Reading a nanobody's grip on kinesin light chain, one step at a time

The target is a kinesin light chain from leotiomyceta, possibly just one domain of it. Kinesin light chains help link the kinesin motor to its cargo. The binder is a nanobody, a single antibody domain that reaches its target mainly through three loops, CDR1, CDR2 and CDR3. No one has made or tested any of these binders: the structures and the binding effects are all computed predictions.

Target sequence: METRKKKLGVDHPDTLLSMNNLACTWEEQGKVAEALCLQTECVRRCQHVFKPDHPHFRTILATLEKWEAEHPDVNIALRLENVSLKPGGV
Starting binder sequence: QVQLQESGGGLVQAGGSLRLSCAASGSSLEIIGLGWYRQAPGKQREFVAISVFDRIAYAGSVKGRFTISRDNAKNTVYLQMNSLEPEDTAVYYCNVKDESGEYWGQGTQVTVSA

Modelled complex:
């Protein structure tokens, strides 16, 4: 487990579109919790790649919001593992 | 091809704890998602806890009691189950997803007695 560790993956538009496509596929297969997790991470990464009004980002975010509204019983937690300081640090 | 082996199941009294382990082996190295599912007798298999790109989701019935985690050095996924209830009785399955598909373990029985 690392630090701010290599920065959380590659934030490239092609990767984000692939993530969105996979999430939609999982949702169509009934894998709703999986789709929500993937789309949530996709939205988080989009914030580093697109301006807020970019058409692709708006669509990806709207899809996440739609699925959240449809599935209020799925509890998503953000878990980013960061490098921790030694015991006694901050 | 990924192969999965669950362990750690057993019989426990209500209020008790168990830790399930899932050791992964095989050719796939790029894991996109991993998780735990369960199937009680006469019911459909349901998700319990999943992780996709470090995002974690829990089923409402286990939130606050169960914790999914991973040890990359051992290539092992865990499910810590606390405050167990009789309704948690089921076969628990490990699942891993990579670019080529998904893989299931054989399952481990968890039985929670009143």
């Amino acid at each position: 487990m690392e630090t701010r560790k290599k920065k959380l993956g590659v934030d490239h538009p092609d990767t984000l579109l692939s993530m969105n496509n996979l999430a939609c596929t999982w949702e169509e297969q009934g894998k709703v919790a999986e789709a929500l997790c993937l789309q949530t991470e996709c939205v988080r990464r989009c914030q580093h790649v697109f301006k807020p009004d970019h058409p692709h980002f708006r669509t990806i975010l709207a899809t996440l919001e739609k699925w959240e509204a449809e599935h209020p019983d799925v509890n998503i937690a953000l878990r980013l593992e960061n490098v921790s300081l030694k015991p006694g640090g901050v | 091809q990924v192969q999965l082996q669950e362990s750690g199941g057993g019989l426990v009294q209500a209020g008790g704890s168990l830790r399930l382990s899932c050791a992964a082996s095989g050719s796939s190295l790029e894991i996109i998602g991993l998780g735990w599912y369960r199937q009680a007798p006469g019911k459909q298999r349901e998700f319990v806890a999943i992780s996709v790109f470090d995002r974690i989701a829990y089923a409402g019935s286990v939130k606050g009691r169960f914790t999914i985690s991973r040890d990359n050095a051992k290539n092992t996924v865990y499910l810590q189950m606390n405050s167990l209830e009789p309704e948690d009785t089921a076969v628990y399955y490990c699942n891993v997803k990579d670019e080529s598909g998904e893989y299931w373990g054989q399952g481990t029985q968890v039985t929670v007695s009143a």

Residues are counted straight along each chain as shown. In the starting model, CDR2 does most of the work. Its Ile50, Val52 and Phe53 pack against a largely greasy patch of target helix around Ala33, Cys37 and Leu38, with Phe53 also reaching the target's Met19 and Glu41. Arg55 pairs with the target's Glu41 but sits near its like-charged Arg44. From CDR3, Lys97 pairs with the target's Glu34 and Glu102 with its Lys31. In CDR1, Ile32 packs on the target's Leu22. Each step below changes the best design so far, called the reference.

Step 1. How would you characterise the impact of tyrosine in place of Phe53, together with glycine in place of Glu102, on the bound state?

Prediction: The bound state is destabilised, and the reference stays as it was. Tyr53 still packs on the target's Met19 and Leu38 but loses Glu41. Gly102 has no side chain to pair with Lys31, where Glu102 made a salt bridge. That lost charge pair is a likely cost, and a new salt bridge from the binder's Asp54 to the target's Arg45 does not make up for the changes.

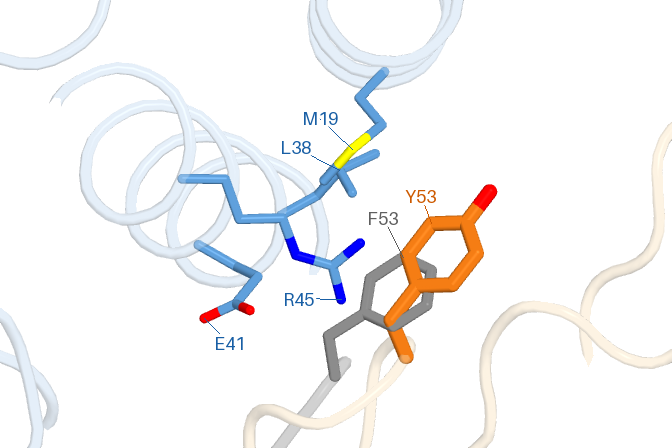
Tyrosine in place of Phe53, with the old side chain gray, the new one orange and the target's Met19, Leu38, Glu41 and Arg45 blue. The close-ups each come from a single predicted structure, whose polar contacts are dashed; a bond that most other predictions lack is treated as absent in the text.

Step 2. Would the variant with tryptophan in place of Ile56, glycine in place of Lys97 and tyrosine in place of Glu102 bind the target better or worse than the reference?

Prediction: Worse than the reference, which is kept. The model cannot place this variant with confidence, so its new contacts can't be read. In the reference, Ile56 only grazes the target's Cys37 and Arg79, while Lys97 and Glu102 form salt bridges with Glu34 and Lys31. Removing both CDR3 charges probably hurts, though the three mutations can't be separated.

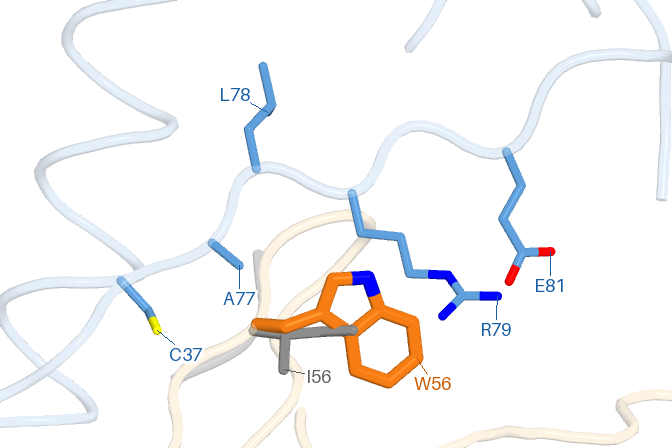
Tryptophan in place of Ile56, laid onto the earlier design's pose, near the target's Cys37, Ala77, Leu78, Arg79 and Glu81.

Step 3. Is the combination of tryptophan in place of Ile50, arginine in place of Val52 and glutamate in place of Tyr58 expected to be affinity-enhancing or affinity-reducing?

Prediction: Expected to be strongly reducing; the reference does not change. Again the model gives no trustworthy placement. Ile50 had packed on the target's Ala33, Glu34 and Cys37, and Val52 on Trp26, Cys37 and Leu38, while Tyr58 had no steady contact. A charged arginine is probably a poor match for the greasy surroundings of position 52.

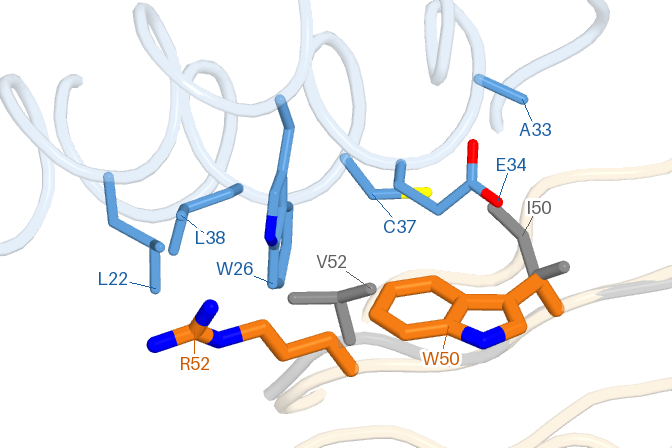
Arginine in place of Val52 and tryptophan in place of Ile50, laid onto the earlier design's pose, near the target's Leu22, Trp26, Ala33, Glu34, Cys37 and Leu38.

Step 4. True or false: glutamate in place of Ile56 would boost the binder's affinity for the target.

Prediction: True, affinity goes up, and this variant becomes the reference. Ile56 only grazed the target; Glu56 packs on Arg79 and shares a backbone-to-backbone hydrogen bond with Ala77. The pose shifts, and Lys97 gives up its salt bridge with Glu34. A negative side chain beside positive Arg79 may help, although the model shows no salt bridge between them.

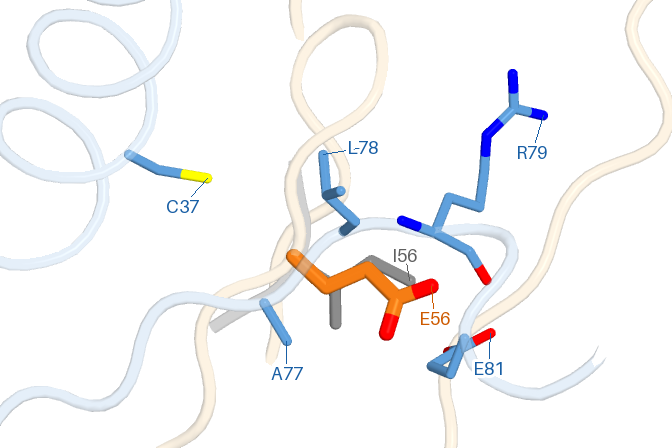
Glutamate in place of Ile56, near the target's Cys37, Ala77, Leu78, Arg79 and Glu81.

Step 5. How would you characterise the impact of valine in place of Ile50, asparagine in place of Arg55 and leucine in place of Ala57 on the bound state?

Prediction: The bound state is destabilised, so the reference holds. Val50 trades the target's Cys37 for Ala33. Asn55 replaces a salt bridge to Glu41 with hydrogen bonds to Glu41 and Arg44. Leu57 leaves Cys37 for Ala33, Leu36, Val74 and Asn75. Lys97 regains its salt bridge with Glu34, but Phe53 loses Met19. The bulkier Leu57 may crowd a spot that suits alanine.

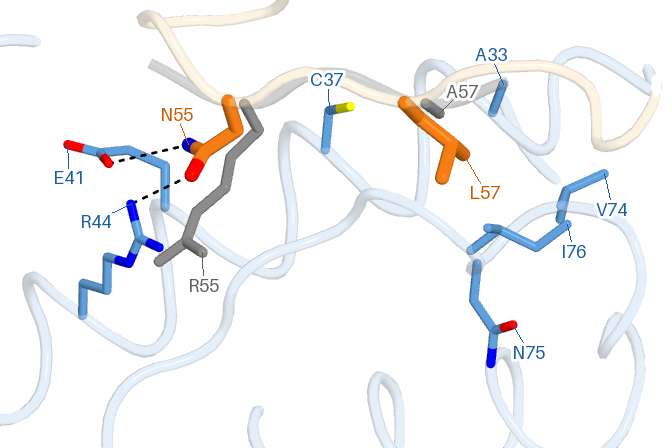
Asparagine in place of Arg55 and leucine in place of Ala57, near the target's Ala33, Cys37, Glu41, Arg44, Val74, Asn75 and Ile76.

Step 6. Would the variant with asparagine in place of Phe53 and aspartate in place of Glu56 bind the target better or worse than the reference?

Prediction: Worse than the reference, which carries on unchanged. Phe53 packs on the target's Met19, Leu38, Glu41 and Arg45; Asn53 makes only fleeting contact there. Asp56 keeps the backbone bond to Ala77 and even gains a salt bridge with Arg79. Small, polar asparagine probably can't replace the broad greasy surface of phenylalanine.

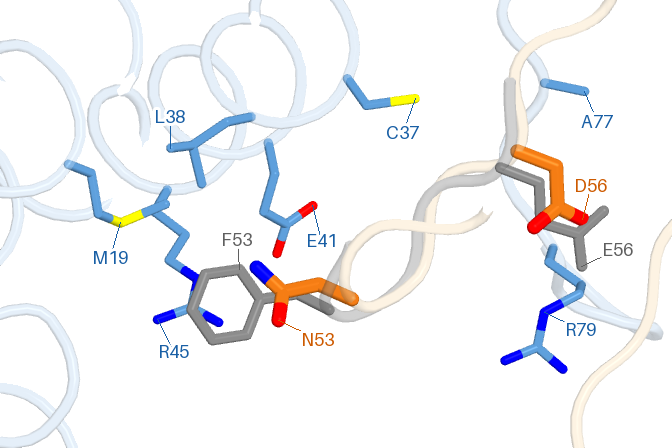
Aspartate in place of Glu56 and asparagine in place of Phe53, near the target's Met19, Cys37, Leu38, Glu41, Arg45, Ala77 and Arg79.

Step 7. Is the combination of asparagine in place of Val52, isoleucine in place of Phe53 and asparagine in place of Glu102 expected to be affinity-enhancing or affinity-reducing?

Prediction: Expected to be strongly reducing, leaving the reference in place. The variant has no reliable modelled pose. At stake were Val52's packing on the target's Cys37 and Leu38, Phe53's wide contact, and Glu102's salt bridge with Lys31. Polar Asn52 likely suits that greasy spot badly, but the share of each mutation is unknown.

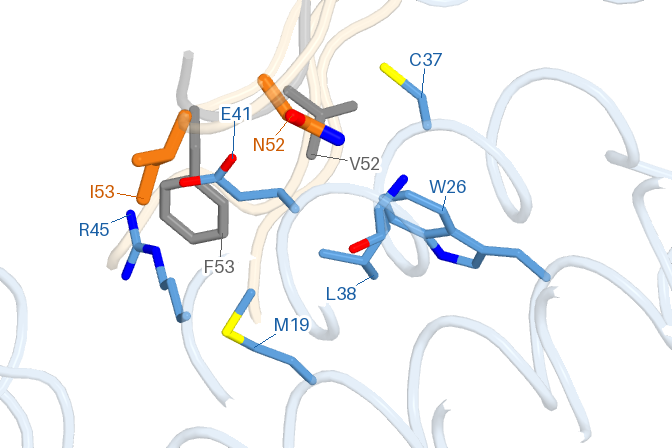
Isoleucine in place of Phe53 and asparagine in place of Val52, laid onto the earlier design's pose, near the target's Met19, Trp26, Cys37, Leu38, Glu41 and Arg45.

Step 8. True or false: proline in place of Arg55 would boost the binder's affinity for the target.

Prediction: False; affinity stays about level, and the reference is retained. Pro55 still packs on the target's Thr40, Glu41 and Leu78 and adds Cys37, but the salt bridge with Glu41 is gone. Losing arginine also removes a like charge near Arg44, so the two effects may roughly cancel.

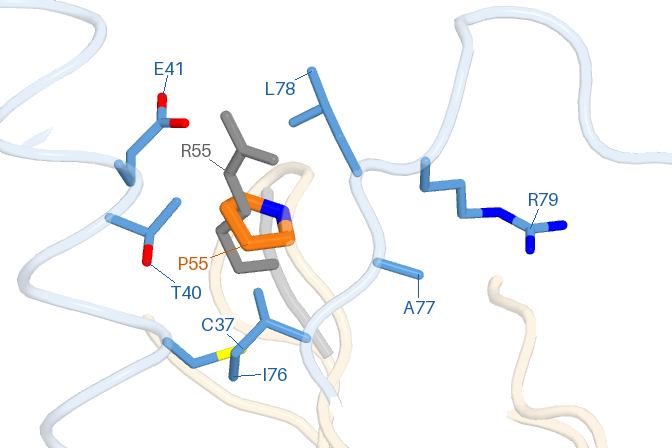
Proline in place of Arg55, near the target's Cys37, Thr40, Glu41, Ile76, Ala77, Leu78 and Arg79.

Step 9. How would you characterise the impact of tryptophan in place of Ser51 and phenylalanine in place of Val52 on the bound state?

Prediction: The bound state is strongly destabilised; the reference remains. Position 51 has no steady target contact before or after. Phe52 keeps the target's Cys37 and Leu38 and adds Trp26, and Lys97 regains its salt bridge with Glu34. These contacts don't explain so large a loss. The added bulk is a suspect, no more.

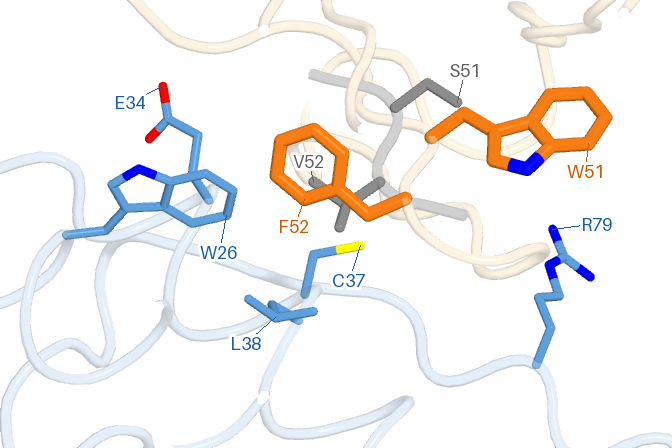
Phenylalanine in place of Val52 and tryptophan in place of Ser51, near the target's Trp26, Glu34, Cys37, Leu38 and Arg79.

Step 10. Would the variant with isoleucine in place of Ser51, glutamate in place of Asp54 and isoleucine in place of Glu56 bind the target better or worse than the reference?

Prediction: Better than the reference, so all three mutations are carried forward. Ser51 touched nothing steadily, while Ile51 packs on the target's Arg79. Glu54 gains a salt bridge with Arg44 and keeps its backbone bond with Arg79. Ile56, the starting residue restored, keeps both the backbone bond to Ala77 and the packing on Arg79. The new contact from Ile51 may contribute, but the gain belongs to the set.

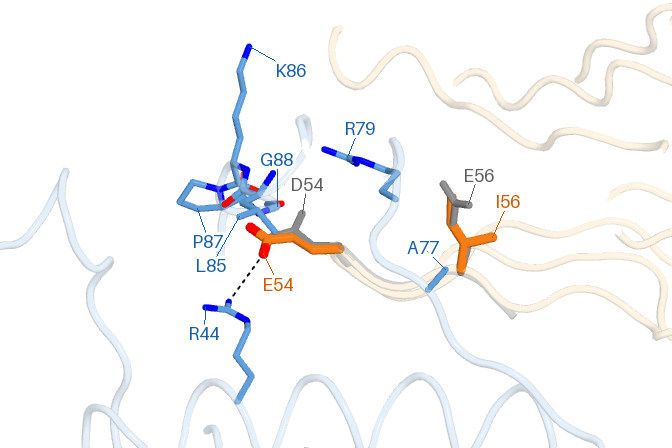
Glutamate in place of Asp54 and isoleucine in place of Glu56, near the target's Arg44, Ala77, Arg79, Leu85, Lys86, Pro87 and Gly88.

Step 11. Is valine in place of Ala57 expected to be affinity-enhancing or affinity-reducing?

Prediction: Expected to be reducing; the reference is not replaced. Ala57 only brushes the target, while Val57 packs on Cys37 and Leu78. Lys97 also regains its salt bridge with Glu34. On contacts alone this looks like a gain, so they don't explain the result. The pose shifts, and valine's extra bulk may be the reason.

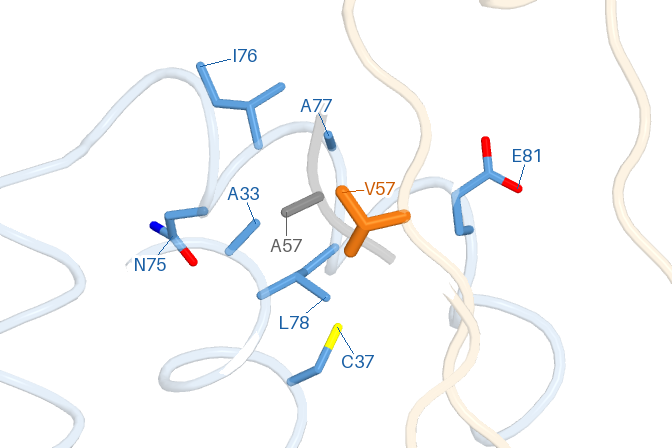
Valine in place of Ala57, near the target's Ala33, Cys37, Asn75, Ile76, Ala77, Leu78 and Glu81.

Step 12. True or false: proline in place of Phe53 would boost the binder's affinity for the target.

Prediction: False; affinity goes down, and by a large margin, so the reference stands. Pro53 keeps the target's Glu41 but loses Met19, Leu38 and Arg45. Its backbone gains a hydrogen bond to Asn82, and the shifted pose lets the binder's Glu30 pair with Arg45, yet Val52 loses Leu38. With one mutation made, the loss traces to position 53, probably through the missing aromatic surface.

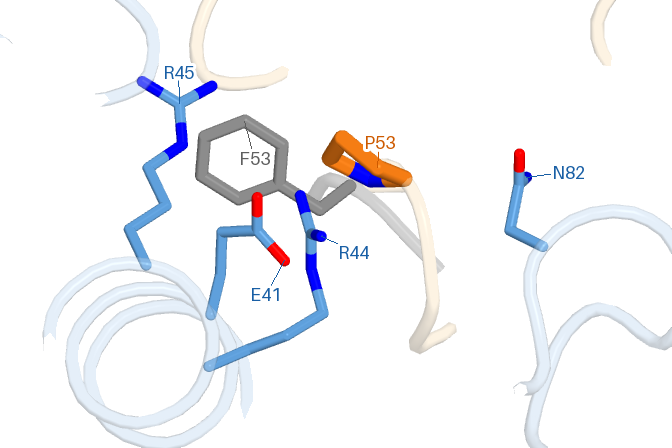
Proline in place of Phe53, with the old binder laid onto the new pose, near the target's Glu41, Arg44, Arg45 and Asn82.

Step 13. How would you characterise the impact of serine in place of Ile51, leucine in place of Arg55 and proline in place of Lys97 on the bound state?

Prediction: The bound state is strongly destabilised, and the reference is unchanged. Ser51 loses the packing on the target's Arg79. Leu55 keeps Arg55's packing and adds Leu78, without the salt bridge to Glu41. Pro97 still packs on Trp26 and Glu34. Serine is too small and polar to replace isoleucine's greasy contact, which may be part of the cost.

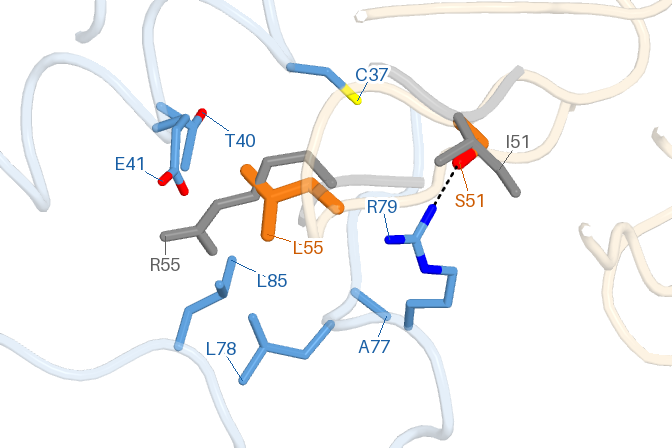
Leucine in place of Arg55 and serine in place of Ile51, near the target's Cys37, Thr40, Glu41, Ala77, Leu78, Arg79 and Leu85.

Step 14. Would the variant with leucine in place of Ile32, proline in place of Ile51 and leucine in place of Ile56 bind the target better or worse than the reference?

Prediction: Much worse than the reference, which is kept. Leu32 packs on the target's Trp26, which Ile32 only grazed, and Leu56 keeps both of Ile56's contacts. Pro51, however, loses Arg79. That makes position 51 the likeliest weak point, though the pose also shifts and the mutations were not separated.

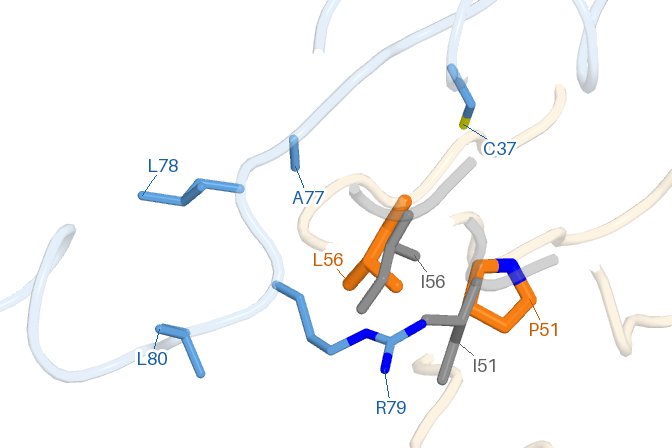
Leucine in place of Ile56 and proline in place of Ile51, near the target's Cys37, Ala77, Leu78, Arg79 and Leu80.

Step 15. Is the combination of valine in place of Ile51 and proline in place of Ala57 expected to be affinity-enhancing or affinity-reducing?

Prediction: Expected to be strongly reducing, with no change of reference. The model can't settle on a pose, so only the old contacts are known: Ile51 packing on the target's Arg79, and Ala57 lightly touching Ala33, Cys37, Asn75 and Ile76. Proline's rigid ring may disturb the loop at position 57.

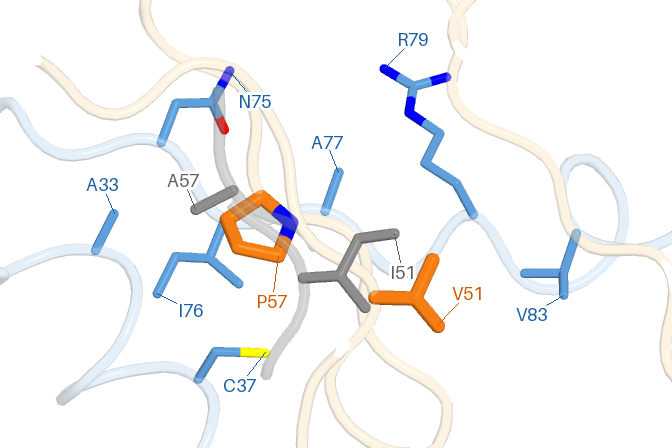
Proline in place of Ala57 and valine in place of Ile51, near the target's Ala33, Cys37, Asn75, Ile76, Ala77, Arg79 and Val83.

Step 16. True or false: aspartate in place of Glu54 plus asparagine in place of Arg55 would boost the binder's affinity for the target.

Prediction: False; affinity goes down, and the reference survives. Asp54 keeps the salt bridge with the target's Arg44 but loses the backbone bond with Arg79. Asn55 still packs on Cys37 and Thr40, drops Ile76, and has a hydrogen bond to Glu41 instead of a salt bridge. The lost backbone bond is one plausible cost.

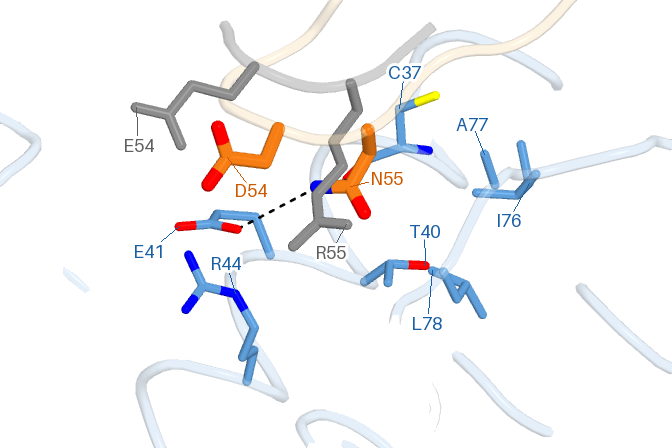
Asparagine in place of Arg55 and aspartate in place of Glu54, near the target's Cys37, Thr40, Glu41, Arg44, Ile76, Ala77 and Leu78.

Step 17. How would you characterise the impact of phenylalanine in place of Ile32 and arginine in place of Phe53 on the bound state?

Prediction: The bound state is strongly destabilised, and the reference stays. No confident placement emerges. Ile32 had only light contacts, but Phe53 packed on the target's Met19, Leu38, Glu41 and Arg45. Arginine there gives up the aromatic surface and brings a positive charge towards Arg45, a probable penalty.

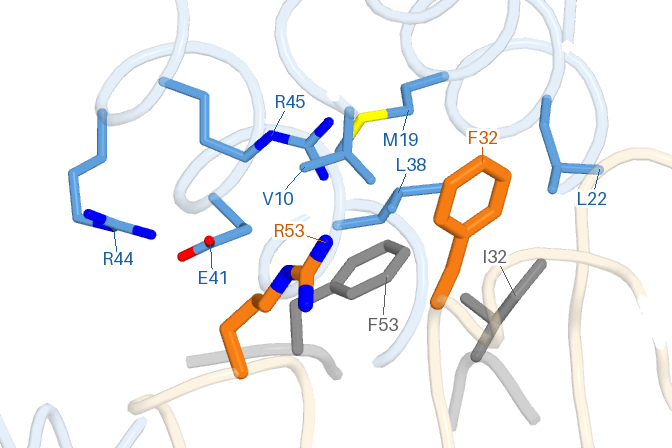
Arginine in place of Phe53 and phenylalanine in place of Ile32, near the target's Val10, Met19, Leu22, Leu38, Glu41, Arg44 and Arg45.

Step 18. Would the variant with alanine in place of Arg55 and serine in place of Tyr58 bind the target better or worse than the reference?

Prediction: Much better than the reference, so both mutations are carried forward. Ala55 keeps the packing on the target's Cys37, Thr40 and Glu41, while giving up the salt bridge with Glu41 and the nearness to Arg44. Ser58 shares a backbone-to-backbone bond with Asn75, which Tyr58 only grazed. The pose shifts: Ile50 regains Cys37, and Phe53 trades Met19 and Leu38 for a backbone bond to Arg79. Smaller side chains may allow a better fit, but the two mutations share the credit.

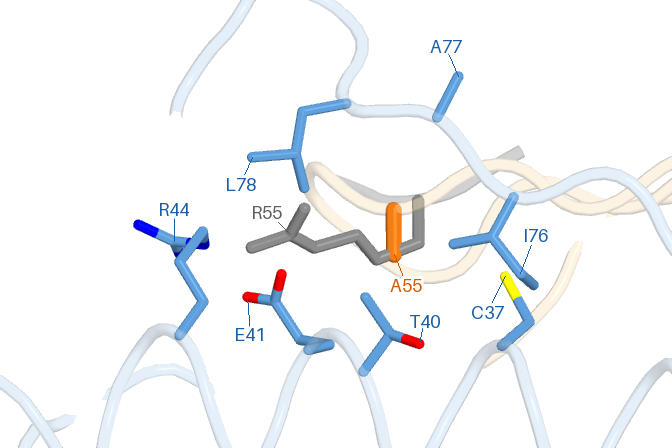
Alanine in place of Arg55, near the target's Cys37, Thr40, Glu41, Arg44, Ile76, Ala77 and Leu78.

Step 19. Is the combination of isoleucine in place of Leu29, glycine in place of Ala55 and threonine in place of Ser58 expected to be affinity-enhancing or affinity-reducing?

Prediction: Expected to be strongly reducing; the reference is retained. Position 29 has no steady contact either way, and Thr58 keeps the backbone bonding to the target's Asn75. Gly55 only skims the surface where Ala55 packed on Cys37, Thr40 and Glu41. Phe53 regains Met19 and Leu38, but Glu54 loses its backbone bond to Glu41. Glycine, with no side chain to pack, is a likely contributor.

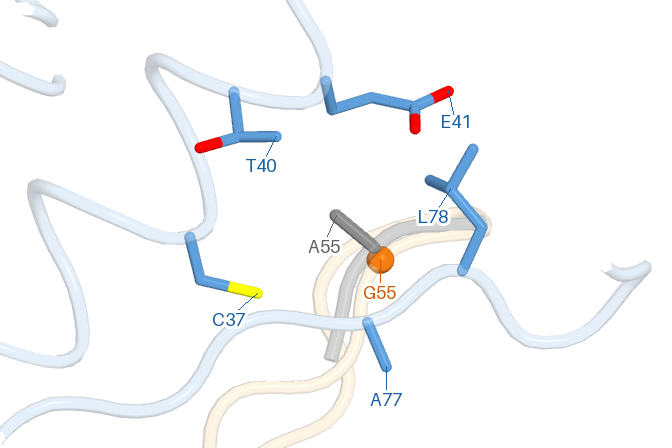
Glycine in place of Ala55, near the target's Cys37, Thr40, Glu41, Ala77 and Leu78.

The best design is therefore the one from step 18, predicted to bind far better than the starting design. It differs from the start by Ile51, Glu54, Ala55 and Ser58; position 56 is isoleucine again.

Final binder sequence: QVQLQESGGGLVQAGGSLRLSCAASGSSLEIIGLGWYRQAPGKQREFVAIIVFEAIASAGSVKGRFTISRDNAKNTVYLQMNSLEPEDTAVYYCNVKDESGEYWGQGTQVTVSA

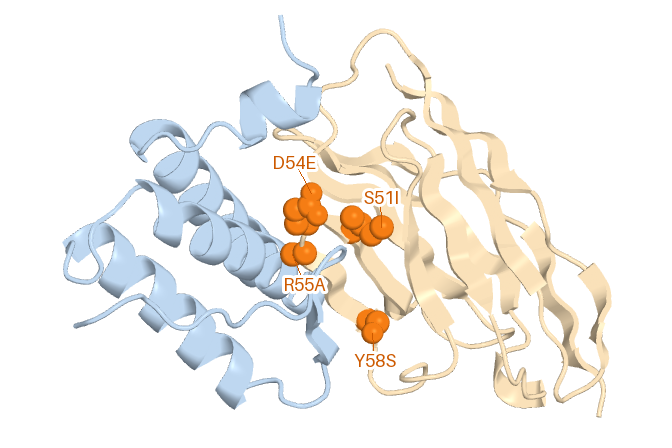
The whole final complex, with the target pale blue, the binder pale orange and the side chains that differ from the start shown as orange spheres.

What does this target want from a binder? The predictions favor a compact, mostly greasy CDR2 set against the helix residues Ala33, Cys37 and Leu38, and bonded through its backbone to the strand and loop residues from Asp73 to Arg79. Keep a mid-sized greasy residue at 50 and at 52; every replacement tried there lost, though always alongside other mutations. Keep phenylalanine at 53: all five substitutes lost, and proline did so alone.

At 51, isoleucine is favored for its packing on the target's Arg79. At 54, glutamate is favored, opposite Arg44. Position 55 wants something small, with alanine best so far; a salt bridge to Glu41 seems dispensable, since proline alone held level without it. At 56, both glutamate and isoleucine appear in improved designs, so the backbone bond to Ala77 may matter more than the side chain. Keep alanine at 57, where valine alone was worse. At 58, serine is favored, though its share of the gain is unproven.

In CDR3, keep Lys97 near the target's Glu34 and Glu102 paired with its Lys31; mutations there lost, but never in isolation. Above all, avoid charged or polar residues in the greasy patch, and be wary of added bulk at 57. A new contact is no guarantee: several losing variants gained some.